A binder for this site on an ArsR/SmtB family transcription factor from Actinomycetes has to cover a greasy helical surface while accommodating the charged side chains around it. Structures and binding changes here come from computational prediction, not from experiment.

Target: MVKYMDGLDAVATALAHPGRRQAVTLLGSGPASSSRLAGVLGIGLPAMHKHLAVLTTAGLIESTKAGRVVTHRLLVEPLRRYAGWLAERSAFWNTQLDALADAFAAPAGEPSRAPGDPDGDA

Starting minibinder, the first template: SEEAIRASLRRIRDVLRNGGSVEALVSAVVDHTDAVLAVFGLDDDNYDDASEEASRRALRWFLGLASEEEDDQ

A model of the two together, with the target as the first chain:
């Protein structure tokens, strides 16, 4: 029984918001303060603090004090595990992408078509 | 598009194999996330809890963590 599946879910939750994607991107280039992150994202500090809490819960950032300044920096390992999971499931993704492409290519004009394929299981 | 998702998955594999920088890994993962959410039509113009939850579900589906989520028929 492994617990890194919980970590994958936490990373997905963290990446579900574009503001948090912007924050992670900025932190990928180096540490940043809460004020700098809020400024780049164009949001207030209360909203930025909520995003930082989600990122902390996902294990994606750590915060350290250097004197009076609190600096946030990216912890890359949860992202590396997330990326590794995506890469390891390439065959699964090919199947899911084919199903998605079929849904995208068959718009709402095909609601009642039932496949009458004679070579189904017999 | 599905082509963008396939390209981003290939880039992720390349970064992992080459021991890419933190910045390269982050960029690859964020681009993949953007590509997936774009296919589901999940724009970031207006957030509410429903849009974030839909985005989370889409990403979990792509991870293989959402066993109950089916393709549209």
């Amino acid at each position: 029984m492994v617990k890194y599946m919980d970590g994958l879910d936490a990373v997905a939750t963290a990446l579900a918001h574009p503001g948090r994607r912007q924050a992670v991107t900025l932190l990928g280039s180096g540490p940043a303060s809460s004020s700098r992150l809020a400024g780049v994202l164009g949001i207030g500090l209360p909203a930025m603090h909520k995003h930082l809490a989600v990122l902390t819960t996902a294990g994606l950032i750590e915060s350290t004090k250097a004197g009076r300044v609190v600096t946030h920096r990216l912890l890359v390992e949860p992202l590396r595990r997330y990326a590794g999971w995506l890469a390891e499931r390439s065959a699964f993704w090919n199947t899911q992408l084919d199903a998605l492409a079929d849904a995208f290519a068959a718009p709402a004009g095909e609601p009642s078509r039932a496949p009458g394929d004679p070579d189904g299981d017999a | 598009s599905e082509e963008a998702i396939r390209a981003s998955l290939r880039r992720i594999r390349d970064v992992l194999r080459n021991g890419g920088s933190v910045e390269a890994l982050v960029s690859a993962v964020v681009d993949h996330t953007d590509a997936v959410l774009a296919v589901f039509g999940l724009d970031d113009d207006n957030y509410d809890d429903a849009s974030e939850e839909a985005s989370r579900r889409a990403l979990r589906w792509f991870l293989g963590l959402a066993s109950e989520e089916e393709d549209d028929q």

The binder's helix 1 lies along target A83 and L86, helix 2 spans target R21, V24 and L79, and helix 3 runs from target D9 and A16 to W85.

## L9R/R13Y/E52G

In binder helix 1, L9 rests on target L86 and R13 grazes A87 and S90. E52, in helix 3, touches target H17 and pairs with R20. Predicted affinity is about unchanged, so the template stays. R9 keeps target L86 and adds W93, Y13 meets A87, and G52 loses its contacts. New packing may offset the lost salt bridge.

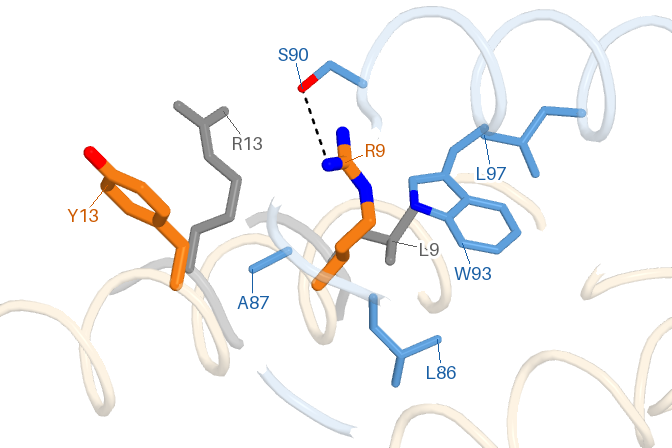
L9R and R13Y near target L86, A87 and W93, with old side chains gray, new ones orange and target residues blue. Each close-up shows one of several predicted models, with close polar atoms joined by dashes; the description keeps to bonds found in a majority of the models.

## R6A/R13E/E69D

Binder R6, in helix 1, hydrogen-bonds to target N94 and touches L97. R13 skims target A87 and S90, while E69, in the tail, has no stable partner. The modelled interaction holds level, and the mutations are dropped. A6 and D69 make no lasting contact, and E13 touches target A87. The R6 contacts appear dispensable.

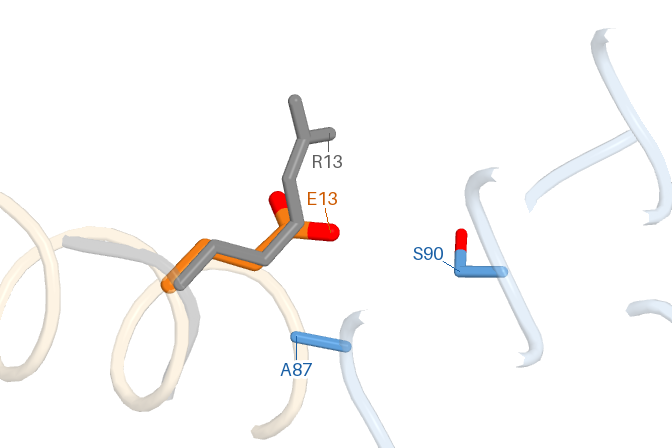
R13E beside target A87 and S90.

## E23D/L59R

Binder E23, in helix 2, hydrogen-bonds to target S29, and L59, in helix 3, covers A12, L15 and A16. The variant is predicted to weaken binding and is discarded. The shorter D23 loses the hydrogen bond. R59 bonds to the target A12 backbone but brings positive charge near R21. Repulsion at a formerly nonpolar contact is a plausible cost, though D23 may contribute.

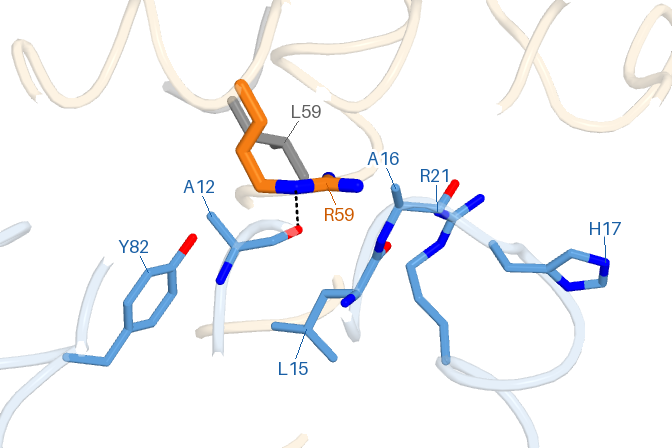
L59R among target A12, L15, A16 and R21.

## E2N/I12K/E52S

In helix 1, binder E2 is free and I12 sits against target A83. E52 engages target H17 and R20. Predicted affinity falls, leaving the template in place. N2 brushes target L97, K12 leaves A83, and S52 keeps only H17. Since an earlier variant tolerates losing that salt bridge, suspicion falls on the lysine replacing a hydrophobic contact.

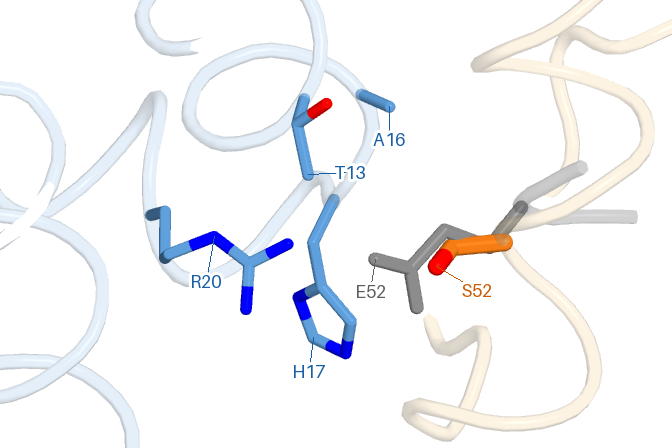
E52S near target H17 and R20.

## Y47F/A66M

Binder Y47, in the loop before helix 3, leans on target H17. A66, late in that helix, has no steady contact. Predicted binding hardly moves, and neither mutation is kept. F47 touches target H17 and P18, suggesting that the hydroxyl is unnecessary. M66 finds no partner in this model.

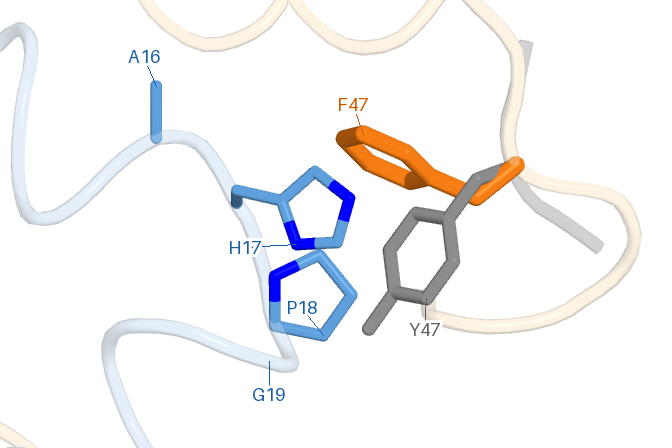
Y47F next to target H17 and P18.

## E23Q/E52D

Binder E23 hydrogen-bonds to target S29, and E52 contacts H17 and R20. The modelled interaction is about as strong as before, so the template remains. Q23 preserves the bond to target S29, and D52 still pairs with R20 while letting go of H17. Retaining both polar links probably makes these swaps easy.

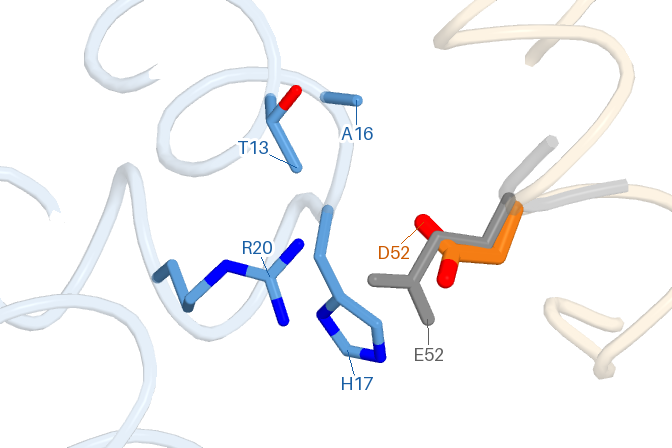
E52D near target H17 and R20.

## Y47N/R56Q

Binder Y47 touches target H17, while R56, in helix 3, pairs with D9 and lies against T13. There is no clear change in predicted affinity, and the variant is set aside. N47 disengages, and Q56 touches target T13 and A16 without the salt bridge. Neither the ring nor this charge pair seems essential.

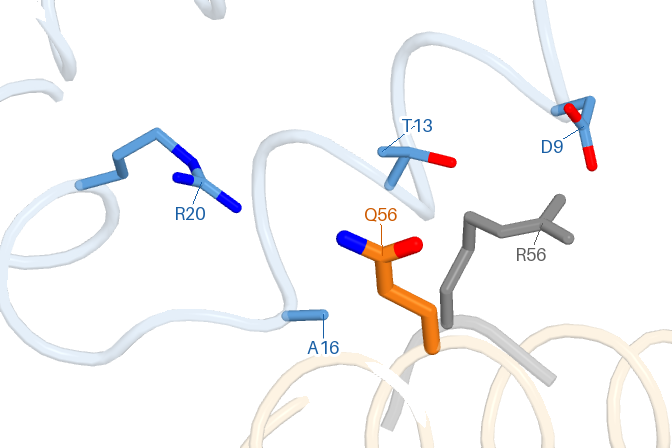
R56Q near target D9, T13 and A16.

## E2P/A66M/E69A

Binder E2, A66 and E69, near the chain's ends, all lack steady target contacts. This combination is predicted to strengthen binding and becomes the template. M66 now settles against target W85, R89 and W93, A69 touches F92, and P2 stays free. Flexible methionine suits such an aromatic patch. However, A66M made no contact alongside Y47F, so its fit probably depends on the accompanying mutations.

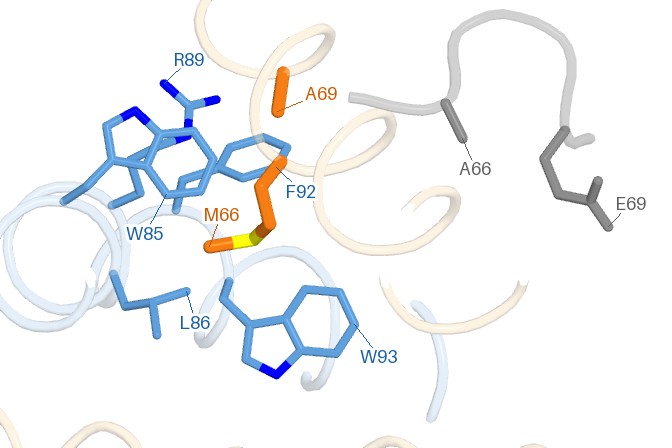
A66M and E69A near target W85, R89, F92 and W93, with the old binder overlaid on the new pose.

## V39A/L42I/Y47F

Binder V39, in helix 2, and L42, in the following loop, have no stable partners. Y47 contacts target H17 and P18. Predicted affinity stays level, and the template is retained. A39 and I42 remain free, and F47 matches the tyrosine's contacts. Binder M66 loses its patch while L59 regains target L15 and L63 a backbone bond to W85, perhaps in compensation.

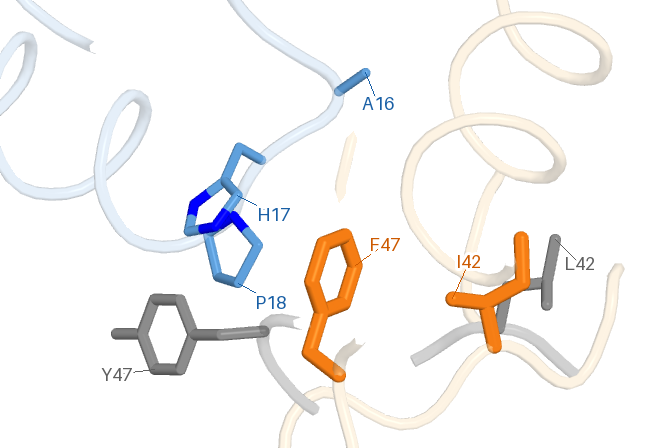
Y47F and L42I with target H17 and P18, the old binder overlaid on the new pose.

## L9R/E52K/S67P

Binder L9 touches target L86 and S90, E52 engages H17 and R20, and S67, ending helix 3, rests on W85. The modelled interaction gets weaker, so none is carried forward. R9 hydrogen-bonds to target S90 and N94 and touches W93, but K52 and P67 disengage, and M66 leaves its patch. Lysine may be repelled by target R20, and proline may distort the helix end.

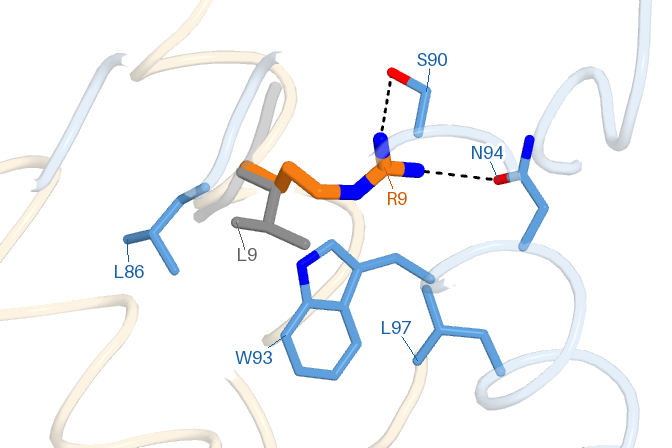
L9R near target L86, S90, W93 and N94.

## R6Q/E23L

Binder R6 now touches target N94 and L97 and pairs with D98, while E23 bonds to S29. Binding is predicted to stay much the same, and the template stands. Q6 hydrogen-bonds to target N94 without the salt bridge, and L23 trades its polar link for contact with G28. Neither position appears to need a charge.

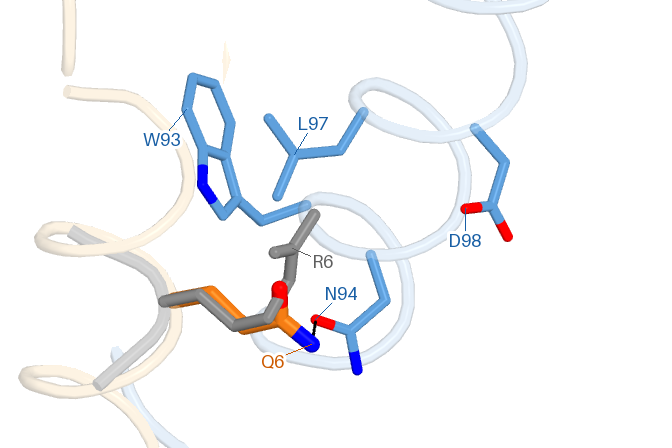
R6Q beside target N94, L97 and D98.

## I12F/V30I/M66F

Binder I12 contacts target A83, V30 in helix 2 meets R21, and M66 lies against W85, R89 and W93. Predicted affinity drops, and the variant is discarded. F12 adds target L86 and I30 keeps R21, but F66 has no stable contact. A rigid ring may not fit where methionine does, although the other enlargements could share the cost.

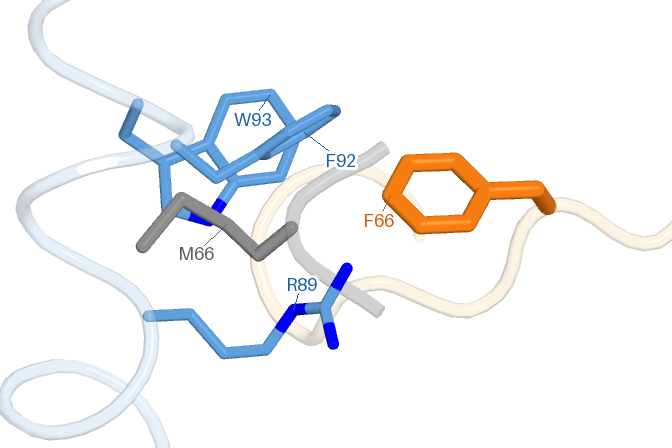
M66F near target R89, F92 and W93, with the old binder overlaid on the new pose.

## V22Y/E52D

Binder V22, in helix 2, touches target V76, and E52 contacts H17 and R20. The pair is predicted to weaken binding and is not kept. Y22 still meets target V76, and D52 retains only R20. E52D was tolerated in the earlier template, which points toward the bulky tyrosine, but the contacts do not explain the loss.

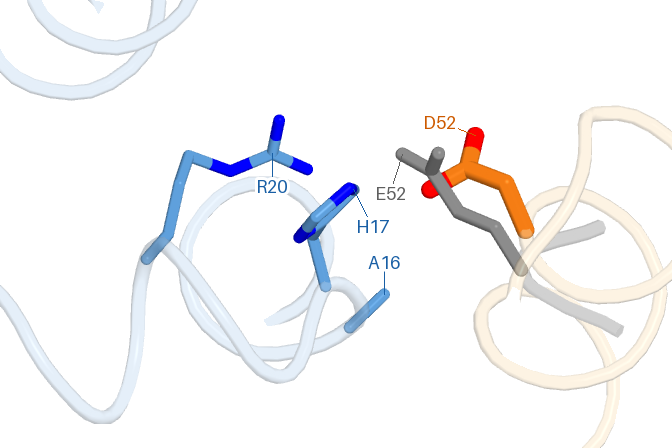
E52D beside target H17 and R20.

## V39A/A69G

Binder V39 has no lasting contact, and A69 touches target F92. The modelled interaction gets stronger, making this the new template. A39 stays free and G69 only grazes target R89, but binder E68 gains a backbone hydrogen bond to R89. Glycine may let the tail bend into place. V39A brought no gain in an earlier combination, though neither mutation is tested alone.

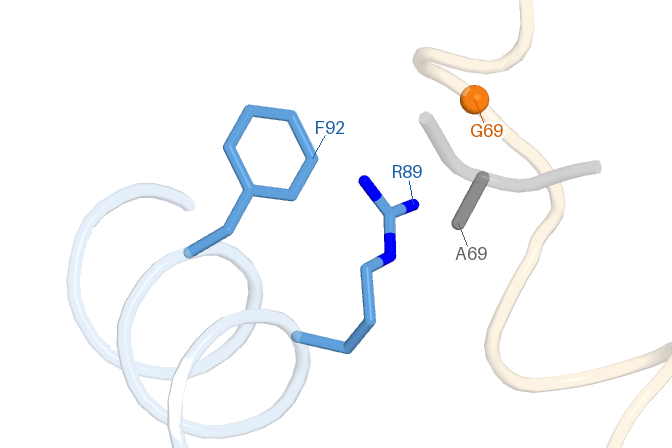
A69G near target R89 and F92.

## V22L/M66V/E68D

Binder V22 touches target V76. M66 nestles among target W85, R89, S90 and W93, with backbone bonds to R89 and W93, and E68 in the tail bonds to R89. Predicted affinity falls, so the template stays. The binder shifts, and L22 adds target L74, but V66 and D68 both detach. Valine is short and a poor helix former, which may undo this end of the interface.

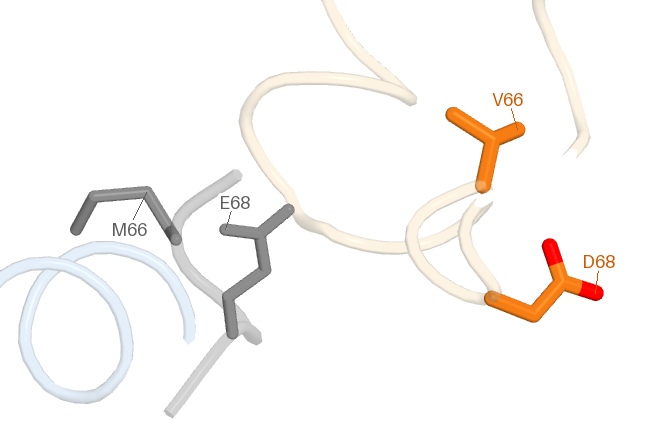
M66V and E68D, with the old binder overlaid on the new pose and no target residue near enough to draw.

## E23Q/Y47M/L63Y

Binder E23 bonds to target S29, Y47 brushes H17, and L63, in helix 3, fits against L8, Y82 and W85. The variant is predicted to weaken binding and is dropped. Q23 keeps its bond, and M47 gains a backbone bond to target H17. Y63 now meets target A12, W85, L86 and W93 as the binder moves and M66 loses contact with W85 and R89. Positions 23 and 47 have tolerated other changes, so crowding by tyrosine is the likelier cause.

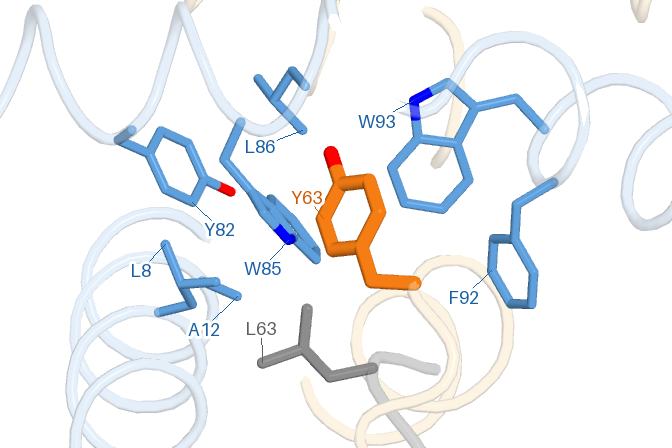
L63Y among target L8, A12, Y82, W85, L86 and W93.

## What the target favors

The best design carries E2P/V39A/A66M/E69G and is predicted to bind more strongly than the start, with a confidently modelled interface.

Final sequence: SPEAIRASLRRIRDVLRNGGSVEALVSAVVDHTDAVLAAFGLDDDNYDDASEEASRRALRWFLGLMSEGEDDQ

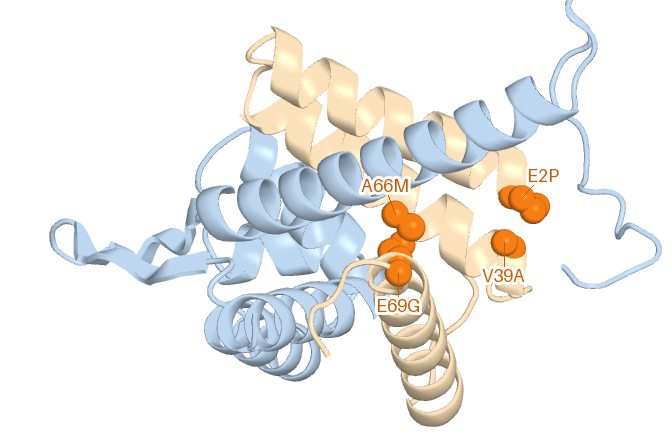
The final complex, with the target pale blue, the binder pale orange and side chains that differ from the start as orange spheres.

The predictions favor a core of moderately sized aliphatic side chains: binder I12 on target A83, V22 on V76, L59 on A12 and A16, and L63 among L8, Y82 and W85. Binder V26, V29 and T33, never varied, extend this surface. Beyond it, the models favor methionine at 66 against target W85, R89 and W93, followed by a flexible tail with G69, where E68 and E70 engage R89.

Around the core, binder D34, E52 and R60 pair with target R21, R20 and D9, although the bridge from 52 can be lost without a net predicted cost. Binder positions 6, 13, 23, 47 and 56 accept varied chemistry.

Because mutations come in groups, the cautions are inferences. The predictions argue against positive charge at binder 12, 52 or 59, aromatic bulk at 12, 22, 63 or 66, and valine at 66 or proline at 67, where helix 3 meets the target's tryptophans.